Side-chain replacements in a nanobody against a plasmid stabilization system protein

The target is a plasmid stabilization system protein from Euryarchaeota: MTWEIILTPGAERDLKNLPKADGKRIVDELTGLANEPYPRSCVKKLKGHKSMPLYSYRVGQYRIIMTIEDNVMVLFIIEIGGRGKIYRKY

The starting nanobody, numbered sequentially along the chain, is: EVQLVESGGGVVQPGRSLRLSCAASGFSISSYGMHWVRQAPGKGLEWIGYINTAGLAFYNPSLKSLVTISRDDSTNTLYLQMNSLRAEDTAIYYCAKHAEPNPTLLLILGLGYWGKGTLVTVSS

Folding the sequences together gives this model.
């Protein structure tokens, strides 16, 4: 079974603003995550998001913020950013 | 030929509700994921939500309580219900279809087929 990954316009812009090699690595890592049978086991749940659970996935210095929709096997990518910036925001 | 035609826009008073339609031709809307996207004056594109091929909808978290996406497969029409409209909801509203049925990675800004949009103005 393969999960679907959907990038918001904001996340797509984040990705395009990264150095080319970093963007490619993130795409490769997300594609690998989509092929995991249990992607939820590969991500960290973020505390303090009561009405909408958020998850974080690490690729080097970057963090990828997403929601997980198990019923339809969708990983919804909300934001991609450097560790410090994401940590302060989430 | 794939065509998407949005309708139902216009001038509405704050606090009112509005339902937008997107008439699709050249494909079946049940065979592809369908999106609603909007652009307010002077702003970038804002993704509203997505309805998948199984008919399950997902929404931008900031809009989740204000919008509902549905579709009618028999009329090949996608809908956006908006409630408690505010001045900041003034925008051109677009429906969009991905070029492929089930890609592993979907880029909202890279959706291949877009309607021309319908303008919603929320003004007293």

All structures and effects here come from comparing computed predictions, and none is measured.

Round 1. Is T104R+L106Y+I108H, in the binder's CDR3 loop, predicted to strengthen or weaken binding to the target?

Result: Predicted to weaken it. Neither the starting design nor this bulkier variant is placed reliably on the target, so contacts cannot explain the difference. The starting design remains the parent, the best design so far, on which the next replacements are made.

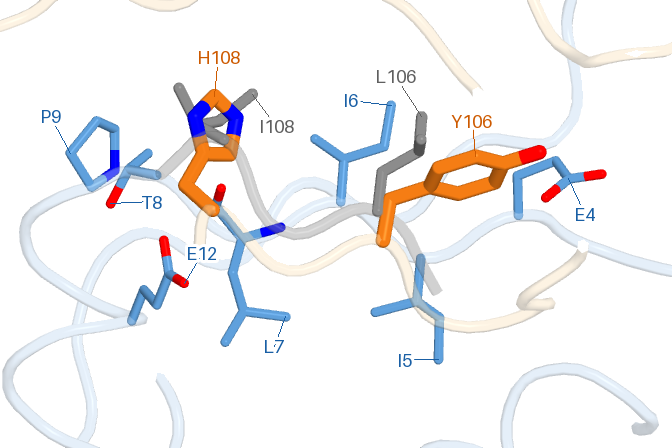
Binder replacements L106Y and I108H near target residues E4 to P9 and E12, with old side chains gray, new ones orange and target residues blue. Only one of the repeated predictions is pictured each time, with dashes for its possible hydrogen bonds; the discussion ignores those that don't recur across predictions.

Round 2. How would you characterise the predicted binding outcome of T104N+L109F, also in CDR3?

Result: Impaired binding is predicted. An amide replaces threonine's small branched side chain and an aromatic ring replaces leucine, but there is again no dependable binding geometry to interpret. Both replacements are dropped.

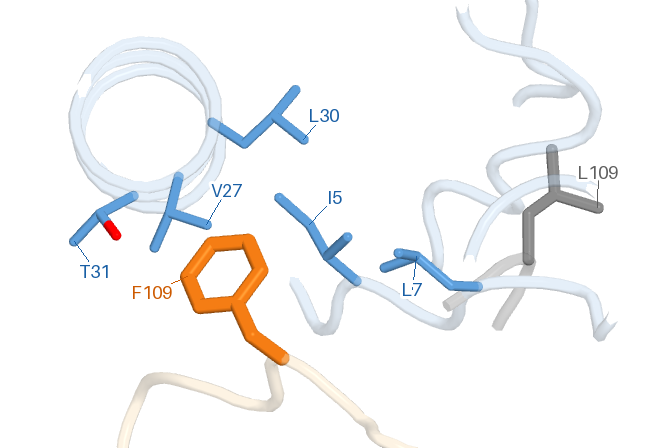
L109F near target I5, L7, V27, L30 and T31, with the parent overlaid on the variant's pose.

Round 3. Does F58S, in CDR2, make the modelled binder–target association less stable?

Result: Yes, association is predicted to become less stable. Trading an aromatic ring for a small hydroxyl group may remove useful nonpolar surface, though both placements are too uncertain to confirm this. The parent keeps F58.

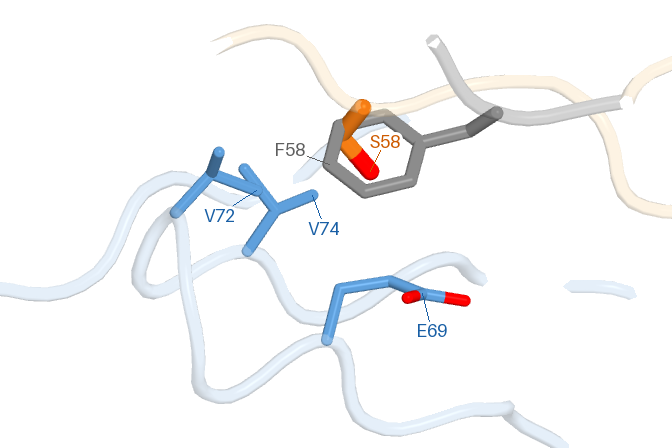
F58S beside target E69, V72 and V74.

Round 4. Is A57T+L105I+L107F, spanning CDR2 and CDR3, predicted to strengthen or weaken binding?

Result: Predicted to strengthen it. Unlike the parent, the variant takes up a well-defined position. Binder I105 rests against target I5, in a strand, and L30 and T31, in a helix. Binder F107 lies against target L7, E12 and L15, while binder T57 makes no consistent contact.

The two hydrophobic side chains plausibly anchor CDR3 on largely nonpolar surface between strand and helices, but no replacement is tested alone, so the credit stays with the set. All three carry forward in the new parent.

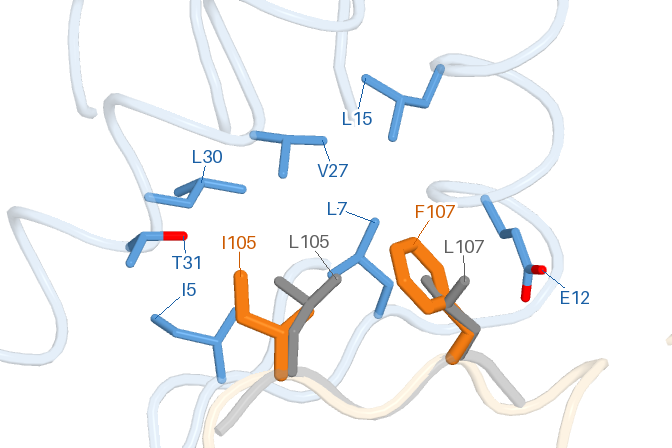
L105I and L107F among target I5, L7, E12, L15, V27, L30 and T31.

Round 5. What binding outcome would you expect from G110E, in CDR3?

Result: Greatly improved binding is predicted. The parent's glycine only grazes target E12. The glutamate lies against that residue and forms a salt bridge with target K16, about one helical turn further along.

This also brings the negative charges of binder E110 and target E12 close together, which is normally unfavorable. The salt bridge and added packing apparently outweigh the repulsion. E110 joins the parent.

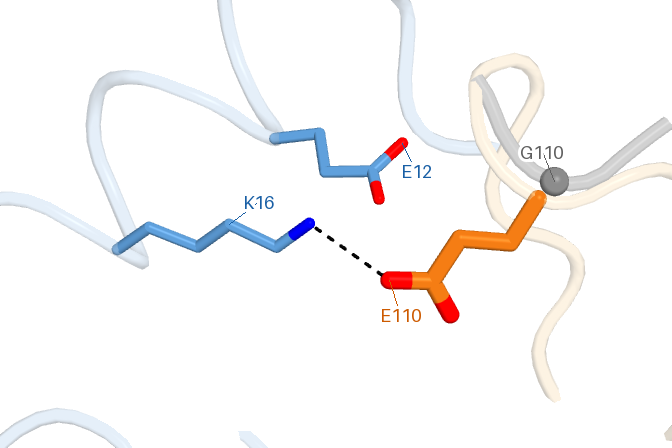
G110E beside target E12 and K16.

Round 6. Does P103K, in CDR3, make the predicted association less stable?

Result: Yes, the modelled association becomes far less stable. Proline and lysine both merely brush target E4, so the new positive charge gains no salt bridge with it. Binder I105 picks up contact with target L30, which it lacks in the current parent.

These contacts do not explain the loss. One possibility is that proline, whose ring restricts the backbone, helps hold the loop in shape. The parent keeps P103.

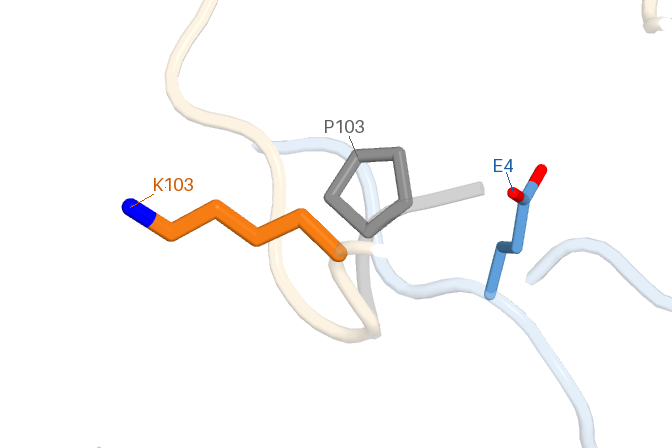
P103K beside target E4.

Round 7. Is L109N, in CDR3, predicted to strengthen or weaken binding?

Result: Predicted to weaken it greatly. Binder L109 sits against P9 and E12 in a target helix, and its backbone hydrogen-bonds to E12. Asparagine preserves these contacts and adds a hydrogen bond to E12.

An extra hydrogen bond need not be a net gain, because polar groups give up bonds to water to form it. Leucine probably does more by covering the target's proline ring with nonpolar surface. L109 stays.

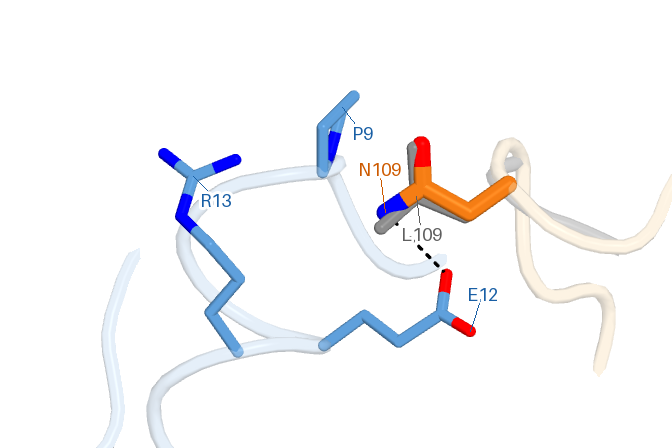
L109N beside target P9, E12 and R13.

Round 8. How would you characterise the modelled binding outcome of I105W, in CDR3?

Result: Severely impaired binding is predicted. In the parent, I105 touches target I5 and T31. Tryptophan reaches target I5, L7, V27 and L30 and hydrogen-bonds to T31, but binder F107 loses its contact with target L15.

The large indole may fit only by shifting the neighboring anchor, so touching more of the target does not guarantee a better fit. I105 stays.

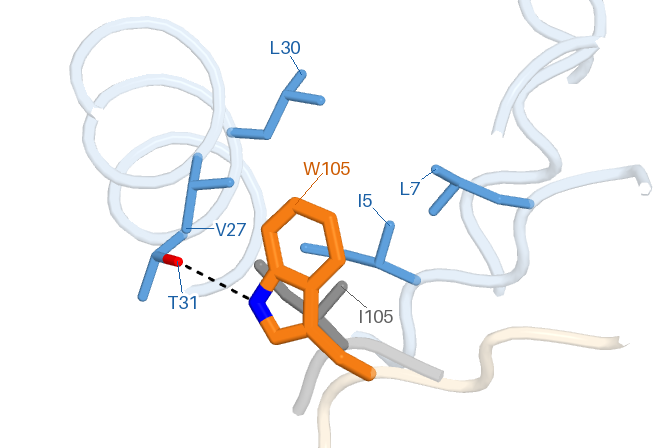
I105W among target I5, L7, V27, L30 and T31.

Round 9. Is P103V, in CDR3, expected to make the association less stable?

Result: Yes, predicted stability falls. Like proline, valine makes only glancing contact with target E4, and over in CDR2, binder L56 comes away from target V72.

Both a charged and a nonpolar replacement now fare worse than proline with little change in local contact. That supports, without proving, a role for P103 in shaping the loop. The parent is unchanged.

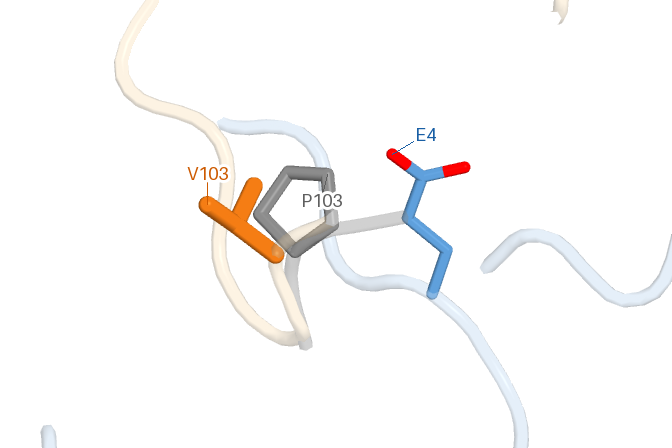
P103V beside target E4.

Round 10. Is Y50F+L109I+E110R, spanning CDR2 and CDR3, predicted to strengthen or weaken binding?

Result: Predicted to weaken it greatly. The variant has no reliable placement, so only the parent's contacts offer clues. There, binder Y50 hydrogen-bonds to target E4 and leans on I6, binder L109 covers target P9 and E12, and binder E110 pairs with target K16.

Phenylalanine lacks tyrosine's hydroxyl, isoleucine branches differently from leucine, and arginine would bring a positive charge toward target K16. The charge reversal is a reasonable suspect, but its effect cannot be separated from the others. None is kept.

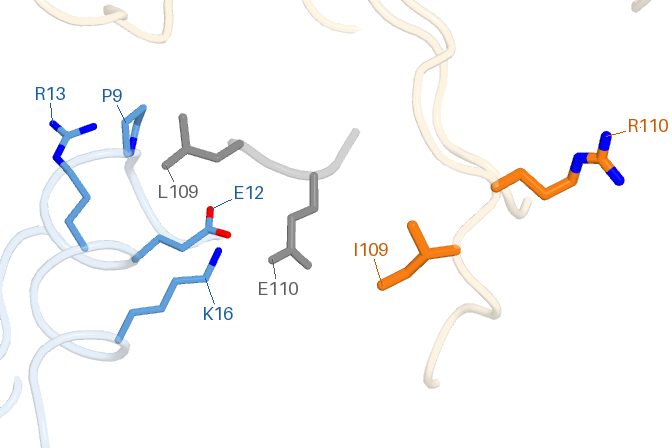
L109I and E110R near target P9, E12, R13 and K16, with the variant overlaid on the parent's pose.

Round 11. What binding outcome would you expect from F107S+E110H, both in CDR3?

Result: Predicted binding is severely impaired, and the binder's position becomes uncertain. Serine is probably too small and polar to stand in for F107 against target L7, E12 and L15. Histidine lacks the negative charge behind E110's salt bridge to target K16. Either loss, or both, could be responsible, and the parent stands.

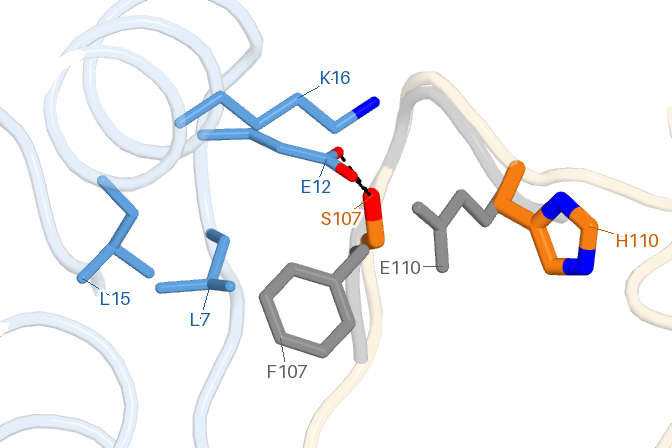
F107S and E110H near target L7, E12, L15 and K16.

Round 12. Does P103N+I105M+L109Y, all in CDR3, make the computed association less stable?

Result: Yes, it is predicted to be far less stable. Binder N103 skims target E4 as proline does, and binder Y109 keeps leucine's contacts with target P9 and E12. Binder M105 retains target I5 and gives up T31 for L7, V27 and L30.

Meanwhile, the hydrogen bond between the backbones of binder I108 and target L7 disappears. CDR3 pairs with this target strand much as strands pair in a sheet, so disturbing that alignment may be costly. Which replacement disturbs it is unresolved, and all are dropped.

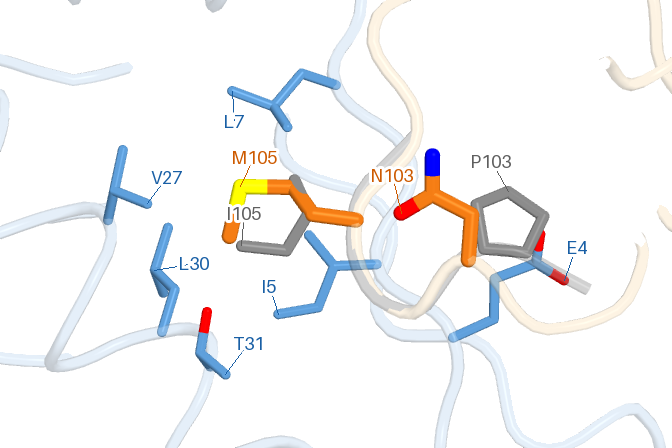
P103N and I105M near target E4, I5, L7, V27, L30 and T31.

Round 13. Is L106I+L109G, in CDR3, predicted to strengthen or weaken binding?

Result: Predicted to weaken it greatly. Binder I106 behaves like the leucine it replaces, touching target I6 and bonding backbone to backbone with I5 and L7. Binder G109 keeps the backbone hydrogen bond to target E12 but has no side chain to cover P9 and E12. Binder I108 again loses its backbone bond to target L7.

Lost packing and added flexibility at 109 offer a likely explanation, although L106I may contribute. The parent is retained.

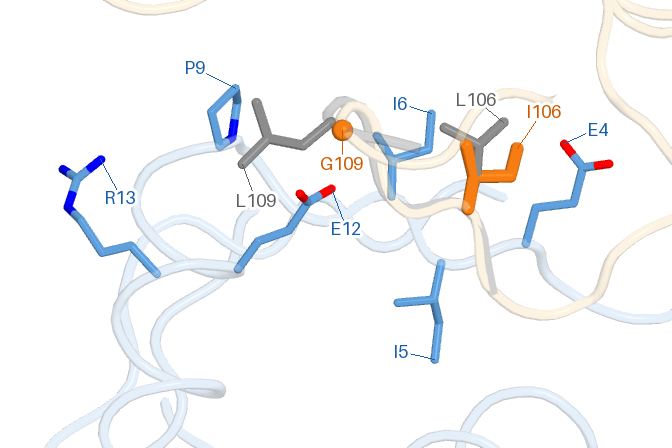
L106I and L109G near target E4, I5, I6, P9, E12 and R13.

Round 14. How would you characterise the predicted binding outcome of L56I+L109S, in CDR2 and CDR3?

Result: Modelled binding is severely impaired. Binder position 56 touches target V72 with either side chain. Binder S109 keeps the backbone bond to target E12 and adds a hydrogen bond to it, but loses leucine's packing against P9 and E12.

As with L109N, a polar bond seems a poor exchange for nonpolar cover, though here the effect is not isolated. Neither replacement carries forward.

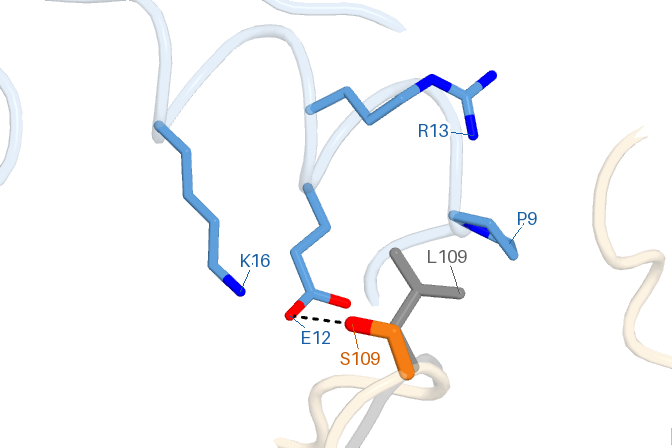
L109S beside target P9, E12, R13 and K16.

Round 15. Does Y50R+I105F+I108Y, spanning CDR2 and CDR3, make the modelled association less stable?

Result: Yes, predicted stability falls sharply, and no trustworthy arrangement emerges. In the parent, Y50 meets target E4 and I6, I105 fits against target I5 and T31, and I108 lies on target I6 and P9 while its backbone bonds to L7.

Aromatic rings at 105 and 108 might crowd the paired backbones, but without dependable new contacts the cause remains open. The parent is unchanged.

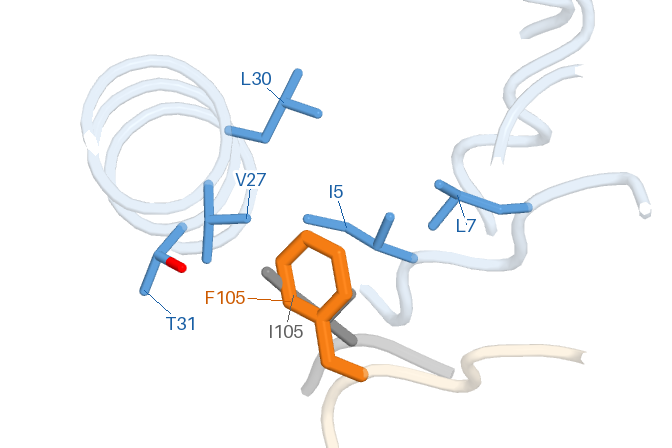
I105F among target I5, L7, V27, L30 and T31.

Round 16. Is Y50H+L106T, spanning CDR2 and CDR3, predicted to strengthen or weaken binding?

Result: Predicted to strengthen it. Binder Y50's hydrogen bond to target E4 and packing against I6 give way to faint contact between histidine and those residues. Binder T106 preserves leucine's backbone bonds to target I5 and L7 and its contact with I6.

The contacts do not account for the gain. Threonine favors extended backbones and might steady the strand pairing, but isoleucine shares that tendency, and its variant with L109G fares far worse. Neither replacement can be credited alone, and both enter the parent.

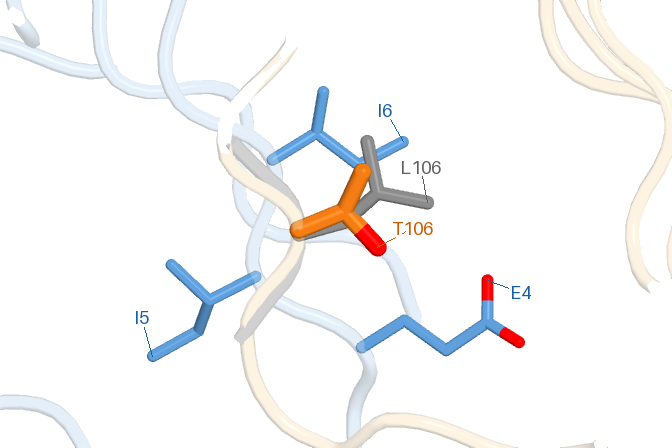
L106T beside target E4, I5 and I6.

Round 17. What binding outcome would you expect from N52L+F58P+E110D, in CDR2 and CDR3?

Result: Impaired binding is predicted. Binder N52 has no regular partner, and leucine there just reaches target E4. Binder F58 spreads across target I6, E69, V72, V74 and F76, whereas proline meets only V72 and V74, although binder P61 gains contact with target E69. Binder D110 keeps the salt bridge to target K16 and stays near E12's negative charge, but no longer packs against it.

The smaller footprint at 58 is a plausible cause, in keeping with F58S, though the other replacements may share in the loss. All three are dropped.

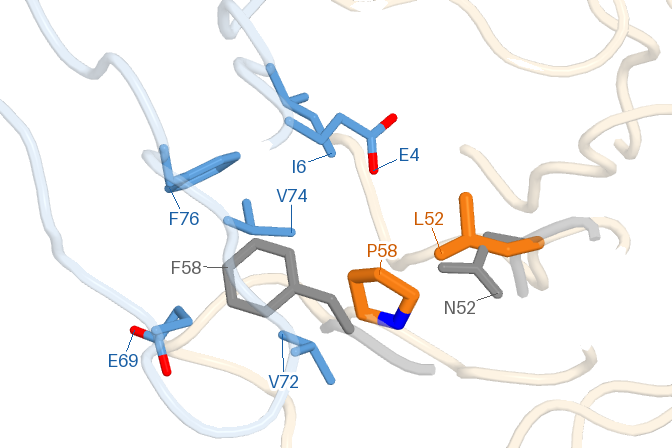
N52L and F58P near target E4, I6, E69, V72, V74 and F76.

Round 18. Is T104N+I108L, in CDR3, expected to make the association less stable?

Result: Yes, the computed association is far less stable. Binder N104 keeps threonine's backbone bond to target I5. Binder L108 keeps isoleucine's packing against target I6 and P9 and its backbone hydrogen bonds to L7 and E12, and adds packing against L7.

These contacts leave the drop unexplained. Both replacements remove branching next to the backbone, a feature that favors strands, so the loop may adopt its paired shape less readily. Neither is kept.

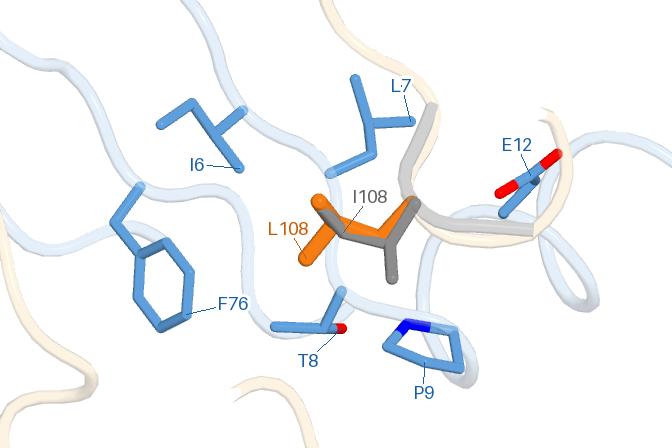
I108L among target I6, L7, T8, P9, E12 and F76.

The best design overall is the parent from round 16, carrying Y50H+A57T+L105I+L106T+L107F+G110E. It has a confidently modelled interface and is predicted to bind far better than the starting design.

Its sequence is: EVQLVESGGGVVQPGRSLRLSCAASGFSISSYGMHWVRQAPGKGLEWIGHINTAGLTFYNPSLKSLVTISRDDSTNTLYLQMNSLRAEDTAIYYCAKHAEPNPTITFILELGYWGKGTLVTVSS

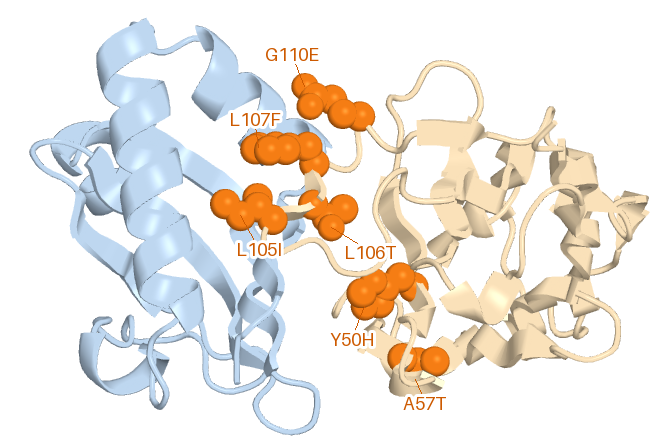
The whole final complex, with the target pale blue, the binder pale orange and side chains that differ from the start shown as orange spheres.

Against this target, the predictions favor a CDR3 that runs alongside the target's I5 to L7 strand, held by backbone hydrogen bonds from binder T104, T106 and I108. All three branch next to the backbone, which may suit that extended shape. Hydrophobic side chains of suitable size complete the fit: isoleucine at 105 against target I5 and T31, phenylalanine at 107 against target L7, E12 and L15, and leucine at 109 over target P9 and E12. At 110, glutamate is favored, pairing with target K16 despite the nearby E12.

A second patch centers on binder F58, whose aromatic ring spans target I6, E69, V72, V74 and F76. Binder L56 and framework residues W47, N60 and P61 add packing around it, and binder K64 forms a salt bridge with target E69, though the framework positions are untested.

The predictions argue against replacing P103, shrinking F58, putting tryptophan at 105 or making 109 polar, even when new contacts appear. With less certainty, because these changes come only in combinations, they also disfavor other large side chains at 105, glycine at 109, replacing T104 or I108, removing the ring at 107 and giving up the negative charge at 110.